Designing a minibinder for a bacterial acetyltransferase

The target is bacterial [ribosomal protein bS18]-alanine N-acetyltransferase.

Target sequence: MSAQLQDPLLGLRPMQVEDLPQVIAIEEAAYPHPWTLGIFQDCLRVGYCCWVVNLDQQVIGYGVMSVVIDESHILNICIDPKWQGKGLAVKLIRRLLKIARQHGAETVYLEVRVGNKPAIGLYKKLGFVEIGERRDYYPDRNQSREDALMMSLEL

Starting binder sequence: MYENMTVYQIAAKALELLKKDPNSEEARKLVEAAAKRYEKLYGDERYPYFFLRDAQKILKYRER

Predicted starting complex, target first:
Amino acid sequence: MSAQLQDPLLGLRPMQVEDLPQVIAIEEAAYPHPWTLGIFQDCLRVGYCCWVVNLDQQVIGYGVMSVVIDESHILNICIDPKWQGKGLAVKLIRRLLKIARQHGAETVYLEVRVGNKPAIGLYKKLGFVEIGERRDYYPDRNQSREDALMMSLEL
Amino acid sequence: MYENMTVYQIAAKALELLKKDPNSEEARKLVEAAAKRYEKLYGDERYPYFFLRDAQKILKYRER
């Protein structure tokens, strides 16, 4: 069942401040070290490309991307765990890549935990390639840290 | 004023100003302050350095 969710109530739209309670609920459920509300608020205020995946009035995913001069960085991609496995992350990332291209970005970068094999596979399928690693980049609860895999996509 | 702000809050403010005016002297000073604080926090990558990175890129670009 890799078919895309096809629902007239499914949409992709810019994130608004009013979405943040739902965004934070998803972020806190998905990550042991979630972004704070303040971080999301600042992303909106500085004009980062912040989008939500909505099903009717419900936010079920979101993405945050910066575009500065010729570079873009995907900073956070999250689909509510209840809605994962339905191709929503791919739809969201493709929208962000289109926006990055429209803003003149030449390269899109991201970092991902080396242990997140599903996400790495998804990014490779979208055309991202590995360009390096950052040792002990991601914190862990038990004093250990996990490496980040750096990936890029030429636009 | 910014002594009560976190490093990411200072950097986000700088970035906001630079997106409105790449030549903002206030933003340049905020980037300096954020960078100095980030160095004191060396090794703590939980802070969202991406505001600082992006602000610094704008400043370096305007110097060309």

Every structure and outcome here is computed, and none is measured.

Is changing the binder's tyrosine 8 to arginine, glutamate 16 to isoleucine and phenylalanine 51 to aspartate expected to increase its affinity?

Prediction: No; a large decrease is expected. In the parent sequence, Tyr8 rests on target Ile39, Glu16 pairs with target Arg45, and Phe51 nestles among target Asp42, Cys43, Val46 and Tyr48. The variant cannot be placed reliably. Burying a negative charge beside Asp42 is a plausible cause, though the changes are not tested separately.

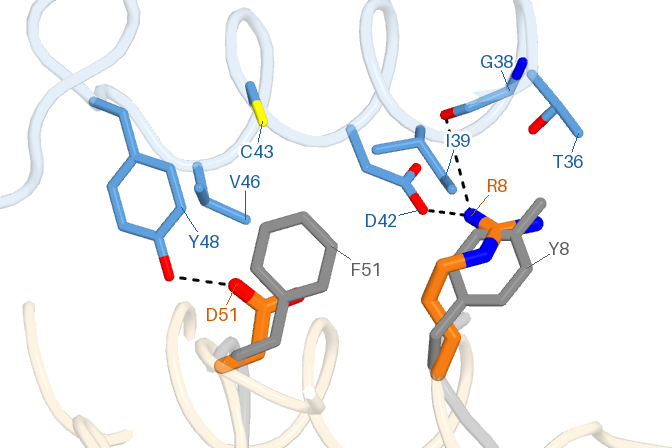
Phenylalanine 51 to aspartate and tyrosine 8 to arginine near target Ile39, Asp42 and Tyr48, with old side chains gray, new ones orange and target residues blue. Throughout, dashed lines are the polar contacts of just the one model drawn; the discussion ignores those that don't recur across predictions.

How do leucine 15 to glutamate and aspartate 54 to glutamate rate as changes to the binder?

Prediction: Very harmful, most likely. Leu15 originally covers target Val46 and Tyr48, while Asp54 hydrogen-bonds to target Tyr48 and Ser66. No dependable complex emerges for the variant. A charge probably suits the greasy patch poorly, and the longer acid at position 54 may overshoot its partners.

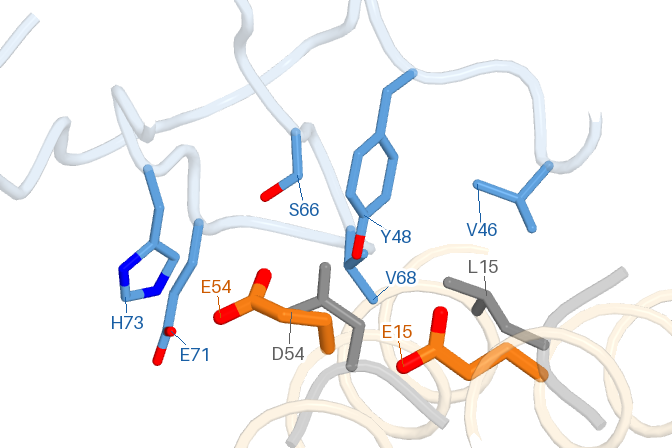
Aspartate 54 to glutamate and leucine 15 to glutamate, overlaid on the parent's pose beside target Val46, Tyr48 and Ser66.

What is the expected affinity change for the variant with lysine 19 to arginine and tyrosine 49 to methionine?

Prediction: An increase. Binder Arg19 keeps lysine's hydrogen bond to the backbone of target Val46 and also reaches that of Val67. Met49 gives up tyrosine's bonds to target Arg134 and Tyr137, while binder Tyr47 settles against Arg134. Arginine's broad hydrogen-bonding tip may account for the gain. Both changes enter the parent sequence.

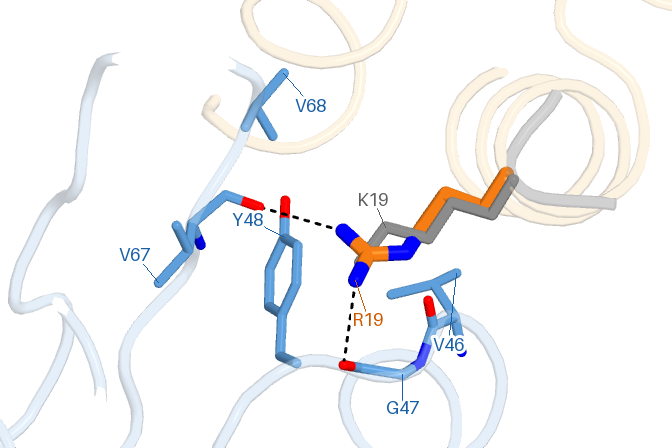
Lysine 19 to arginine beside target Val46 and Val67.

Weaker or stronger: the binder with arginine 19 to valine, phenylalanine 50 to isoleucine and arginine 53 to tyrosine?

Prediction: Much weaker. Val19 cannot form arginine's hydrogen bonds and only grazes target Val46. Ile50 retains target Tyr48 and Leu75 but loses Trp35 and Cys43. Tyr53 still leans on target His73, shifting its hydrogen bond to Glu71. The shorter side chains at 19 and 50 seem the likeliest culprits.

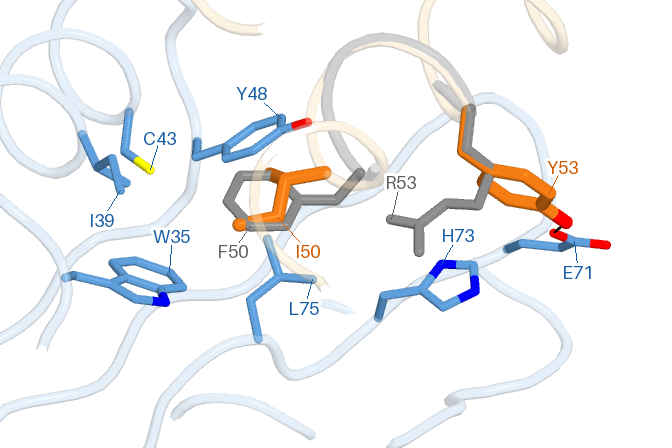
Phenylalanine 50 to isoleucine and arginine 53 to tyrosine near target Trp35, Tyr48 and His73.

Does changing glutamate 16 to aspartate and aspartate 54 to phenylalanine make the binder less effective?

Prediction: Yes, far less effective. The variant's placement is uncertain, so only the old contacts offer clues. Phenylalanine cannot replace the hydrogen bonds from Asp54 to target Tyr48 and Ser66, and may crowd the site. Asp16 preserves the charge facing target Arg45, with less reach.

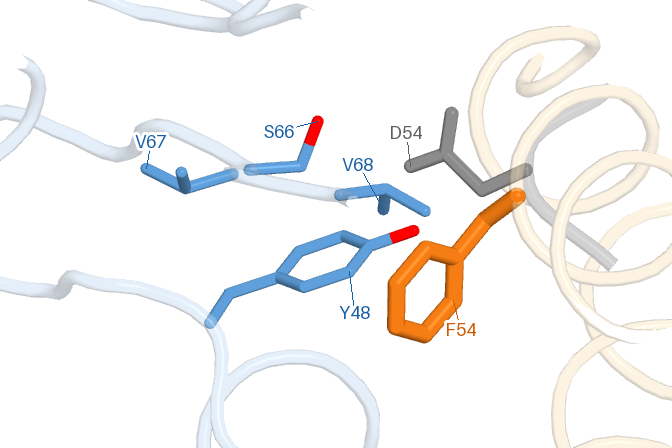
Aspartate 54 to phenylalanine with target Tyr48, Ser66 and Val68.

Would you expect a better or a worse binder from glutamate 16 to arginine, tyrosine 47 to methionine and phenylalanine 50 to valine?

Prediction: A much worse binder. Arg16 forfeits the salt bridge to target Arg45 and merely brushes that residue. Met47 lies against target Arg134 and Tyr137, but Val50, like isoleucine before it, misses target Trp35 and Cys43. This suggests that a small branched side chain underfills the pocket.

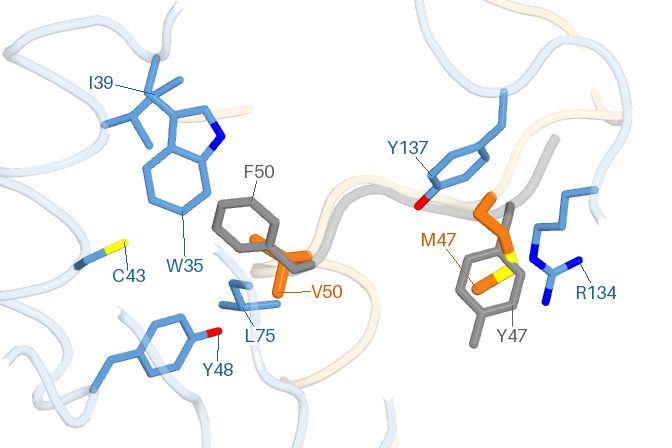
Phenylalanine 50 to valine and tyrosine 47 to methionine near target Trp35, Leu75 and Arg134.

Are glutamate 16 to lysine, phenylalanine 51 to aspartate and lysine 57 to proline expected to increase the binder's affinity?

Prediction: No; a steep decrease is expected. The parent's Lys57 forms salt bridges with target Asp70 and Glu71. Proline removes that charge and probably distorts the binder's third helix, while Asp51 again replaces a well-packed ring and Lys16 reverses the charge facing target Arg45. No convincing bound arrangement is found.

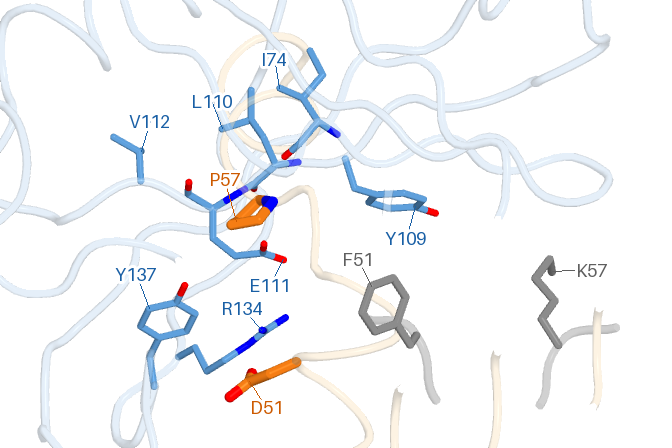
Lysine 57 to proline and phenylalanine 51 to aspartate, overlaid on the parent's pose, with target Glu111, Arg134 and Tyr137.

How do glutamate 16 to tyrosine, tyrosine 42 to proline and methionine 49 to glutamate rate as changes to the binder?

Prediction: Beneficial, most likely. Tyr16 lies along target Arg45, so the old salt bridge appears dispensable, and Glu49 gains one with target Arg134. Position 42 makes no lasting contact before or after, but nearby binder Asp44 now meets target Tyr137 and Pro139 and pairs with Arg145. Proline may help by stiffening this loop, although no single change can be credited. All three join the parent sequence.

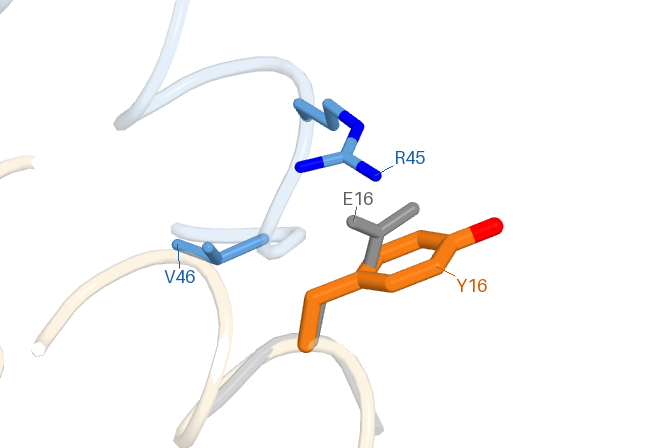
Glutamate 16 to tyrosine beside target Arg45 and Val46.

What is the expected affinity change for the variant with alanine 12 to valine and phenylalanine 50 to methionine?

Prediction: A decrease. Binder Val12 touches target Asp42 just as alanine does. Met50 reaches target Trp35 and Leu75 but loses Cys43 and Tyr48, including the hydrogen bond from its own backbone to Tyr48. Binder Asp44 also disengages. New contacts, such as a bond from binder Tyr8 to target Asp42, apparently fail to compensate.

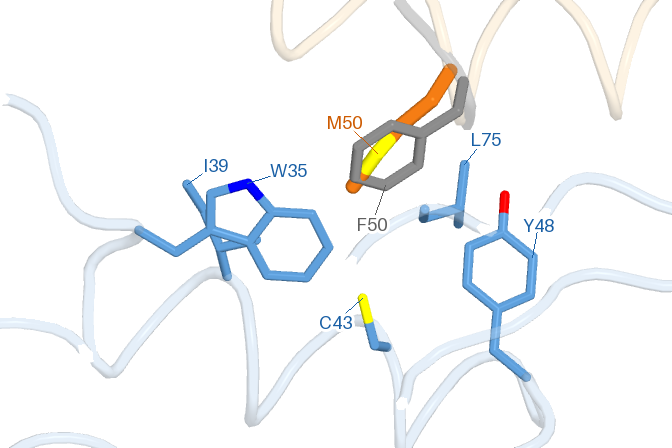
Phenylalanine 50 to methionine among target Trp35, Cys43, Tyr48 and Leu75.

Weaker or stronger: the binder with glutamate 45 to methionine and glutamate 49 to leucine?

Prediction: Weaker. In the parent, Glu45 pairs with target Arg113, bonds backbone to backbone with Tyr137, and lies across Tyr137, Tyr138 and Pro139, while Glu49 pairs with target Arg134. Neither replacement holds a stable contact. This arginine-rich part of the target seems to favor acids over hydrocarbon.

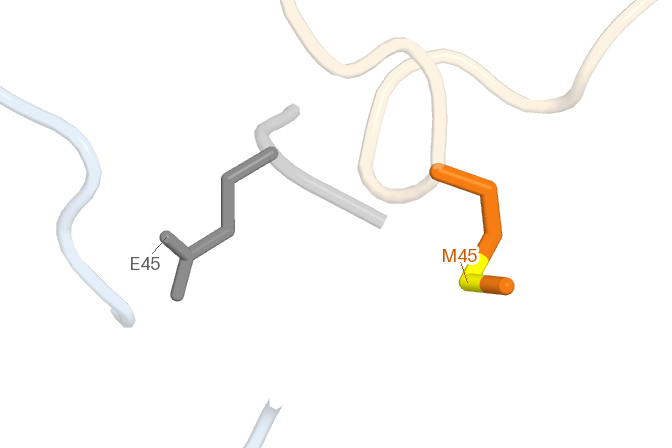
Glutamate 45 to methionine, with the parent binder overlaid on the variant's pose.

Does changing arginine 53 to isoleucine and aspartate 54 to valine make the binder less effective?

Prediction: Yes, much less effective. Neither new side chain can hydrogen-bond, as Arg53 does to target His73 and Asp54 does to target Tyr48 and Ser66. Both also branch close to the backbone, which may strain the helix. The variant has no trustworthy pose in which to check these ideas.

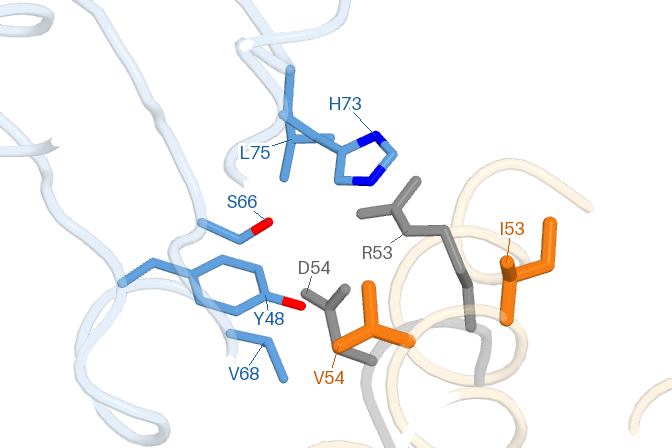
Aspartate 54 to valine and arginine 53 to isoleucine with target Tyr48, Ser66 and His73.

Do tyrosine 8 to glutamate and phenylalanine 50 to leucine make this a better or a worse binder?

Prediction: A worse binder. Glu8 lets go of target Ile39. Leu50 touches target Trp35 and Ile39 but leaves Cys43, Tyr48 and Leu75, suggesting a poorer fit than the ring's. Binder Asp44 detaches, and binder Arg53 gains a salt bridge to target Glu111 while approaching the like-charged Arg134.

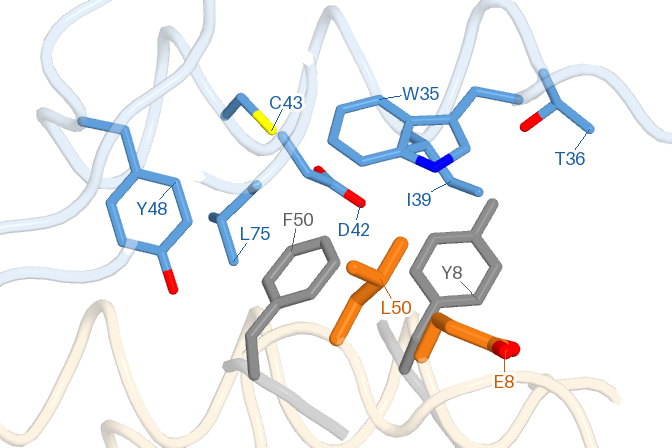
Phenylalanine 50 to leucine and tyrosine 8 to glutamate near target Trp35, Ile39 and Tyr48.

Are tyrosine 47 to histidine, tyrosine 61 to histidine and arginine 62 to valine expected to increase the binder's affinity?

Prediction: No; essentially no change is expected. Binder positions 47 and 62 have no persistent target contact in either version, and His61 rests on target Ile69 as tyrosine does. One ring can apparently stand in for another here. The parent sequence is retained.

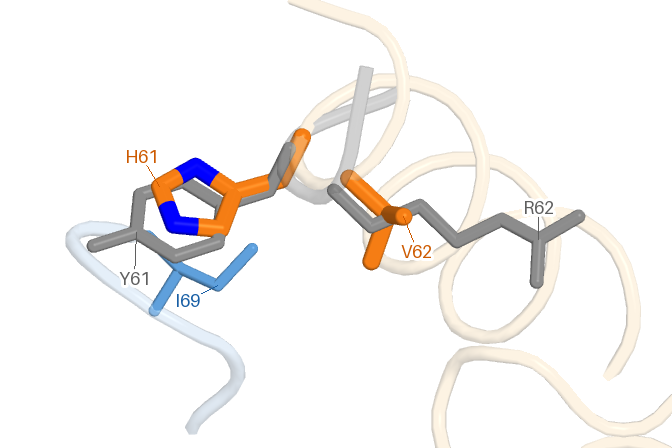
Tyrosine 61 to histidine and arginine 62 to valine near target Ile69.

How do glutamate 45 to histidine, phenylalanine 51 to isoleucine and lysine 57 to glutamate rate as changes to the binder?

Prediction: Very harmful, most likely. His45 loses glutamate's hold around target Arg113 and Tyr137, and Ile51 keeps only target Tyr48. Glu57 trades lysine's salt bridges for probable repulsion from target Glu71. Each change disturbs a different patch, so all may contribute.

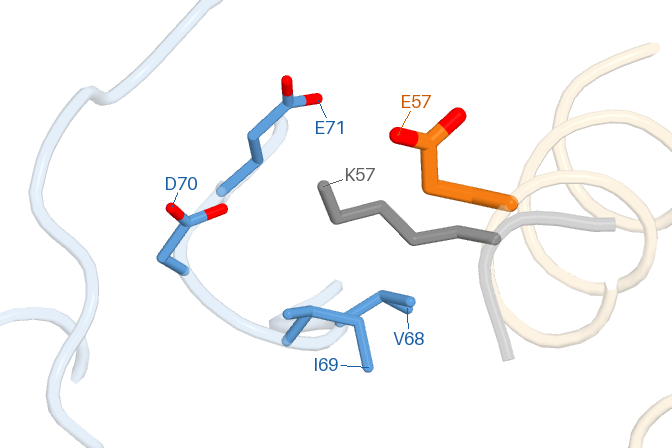
Lysine 57 to glutamate beside target Val68, Asp70 and Glu71.

What is the expected affinity change for the variant with tyrosine 16 to phenylalanine and phenylalanine 50 to leucine?

Prediction: A decrease. Binder Phe16 preserves the contact with target Arg45. Leu50 meets target Trp35, Ile39 and Leu75 but again misses Cys43 and Tyr48, and binder Asp44 loses its partners. The resemblance to the earlier leucine variant points toward position 50.

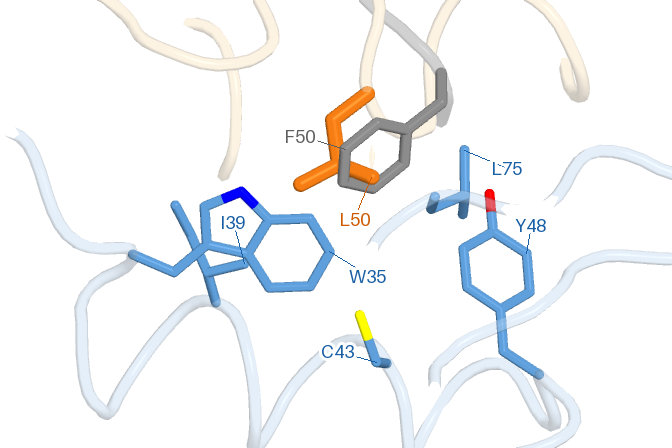
Phenylalanine 50 to leucine among target Trp35, Ile39, Cys43 and Tyr48.

Weaker or stronger: the binder with alanine 12 to valine, arginine 37 to glutamine and tyrosine 47 to histidine?

Prediction: Weaker. Val12 stays on target Asp42, and positions 37 and 47 remain without steady partners, so the direct contacts do not explain the result. As in the earlier Val12 variant, binder Tyr8 bonds to target Asp42 and binder Asp44 comes away, hinting that extra bulk at 12 shifts the binder.

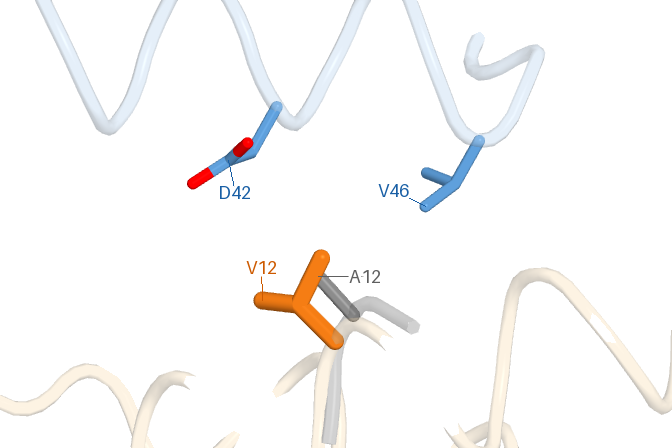
Alanine 12 to valine beside target Asp42 and Val46.

Does changing aspartate 44 to asparagine and phenylalanine 51 to isoleucine make the binder less effective?

Prediction: Yes, far less effective. Uncharged Asn44 only skims target Arg145, and its neighbor Glu45 loses its bonds to target Arg113 and Tyr137. Ile51 retains target Asp42 and Tyr48 but not Cys43 or Val46. A loosened loop and thinner hydrophobic packing probably both matter.

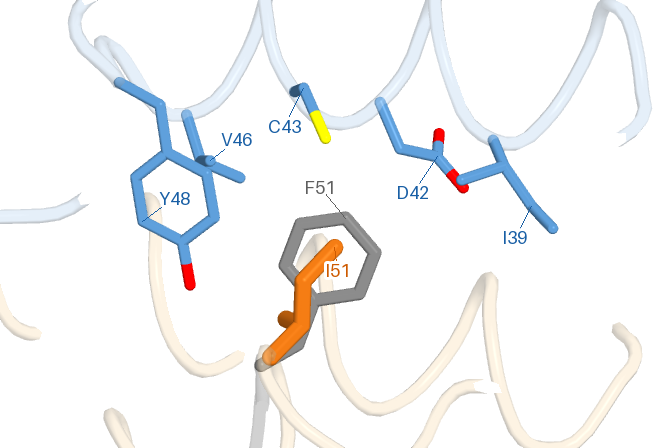
Phenylalanine 51 to isoleucine among target Asp42, Cys43, Val46 and Tyr48.

The best design overall carries Tyr16, Arg19, Pro42 and Glu49. It is predicted to bind far better than the starting binder, with a confidently modelled interface.

Final binder sequence: MYENMTVYQIAAKALYLLRKDPNSEEARKLVEAAAKRYEKLPGDERYPEFFLRDAQKILKYRER

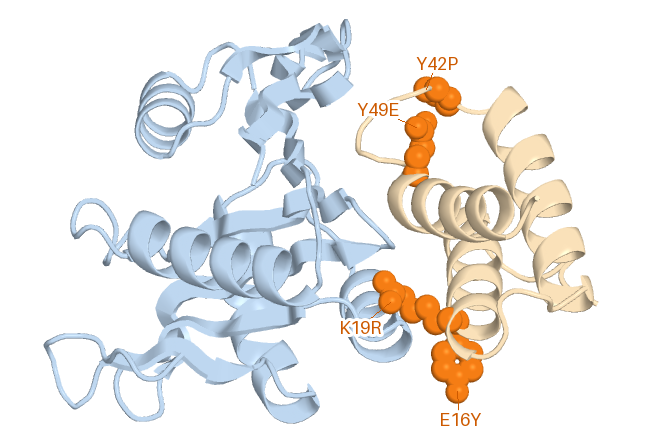
The final complex, with the target pale blue, the binder pale orange and side chains that differ from the start as orange spheres.

The predictions favor phenylalanine at binder positions 50 and 51, covering the hydrophobic surface formed by target Trp35, Cys43, Val46, Tyr48 and Leu75, with leucine at 15 and a small alanine at 12 alongside. Around this core they favor matched polar groups: Asp54 for target Tyr48 and Ser66, Arg53 for target His73, Arg19 for the target backbone at Val46 and Val67, and Lys57 for target Asp70 and Glu71. Acids at binder positions 44, 45 and 49 complement target Arg145, Arg113 and Arg134, respectively, while rings at 8, 16 and 61 rest on the edges of the site.

Because every variant combines changes, these individual preferences are inferences. Taken together, the predictions argue against nonaromatic replacements at 50 or 51, charges in the hydrophobic core, replacing Asp54, proline within the third helix, and removing or reversing the charges at 44, 45 and 57.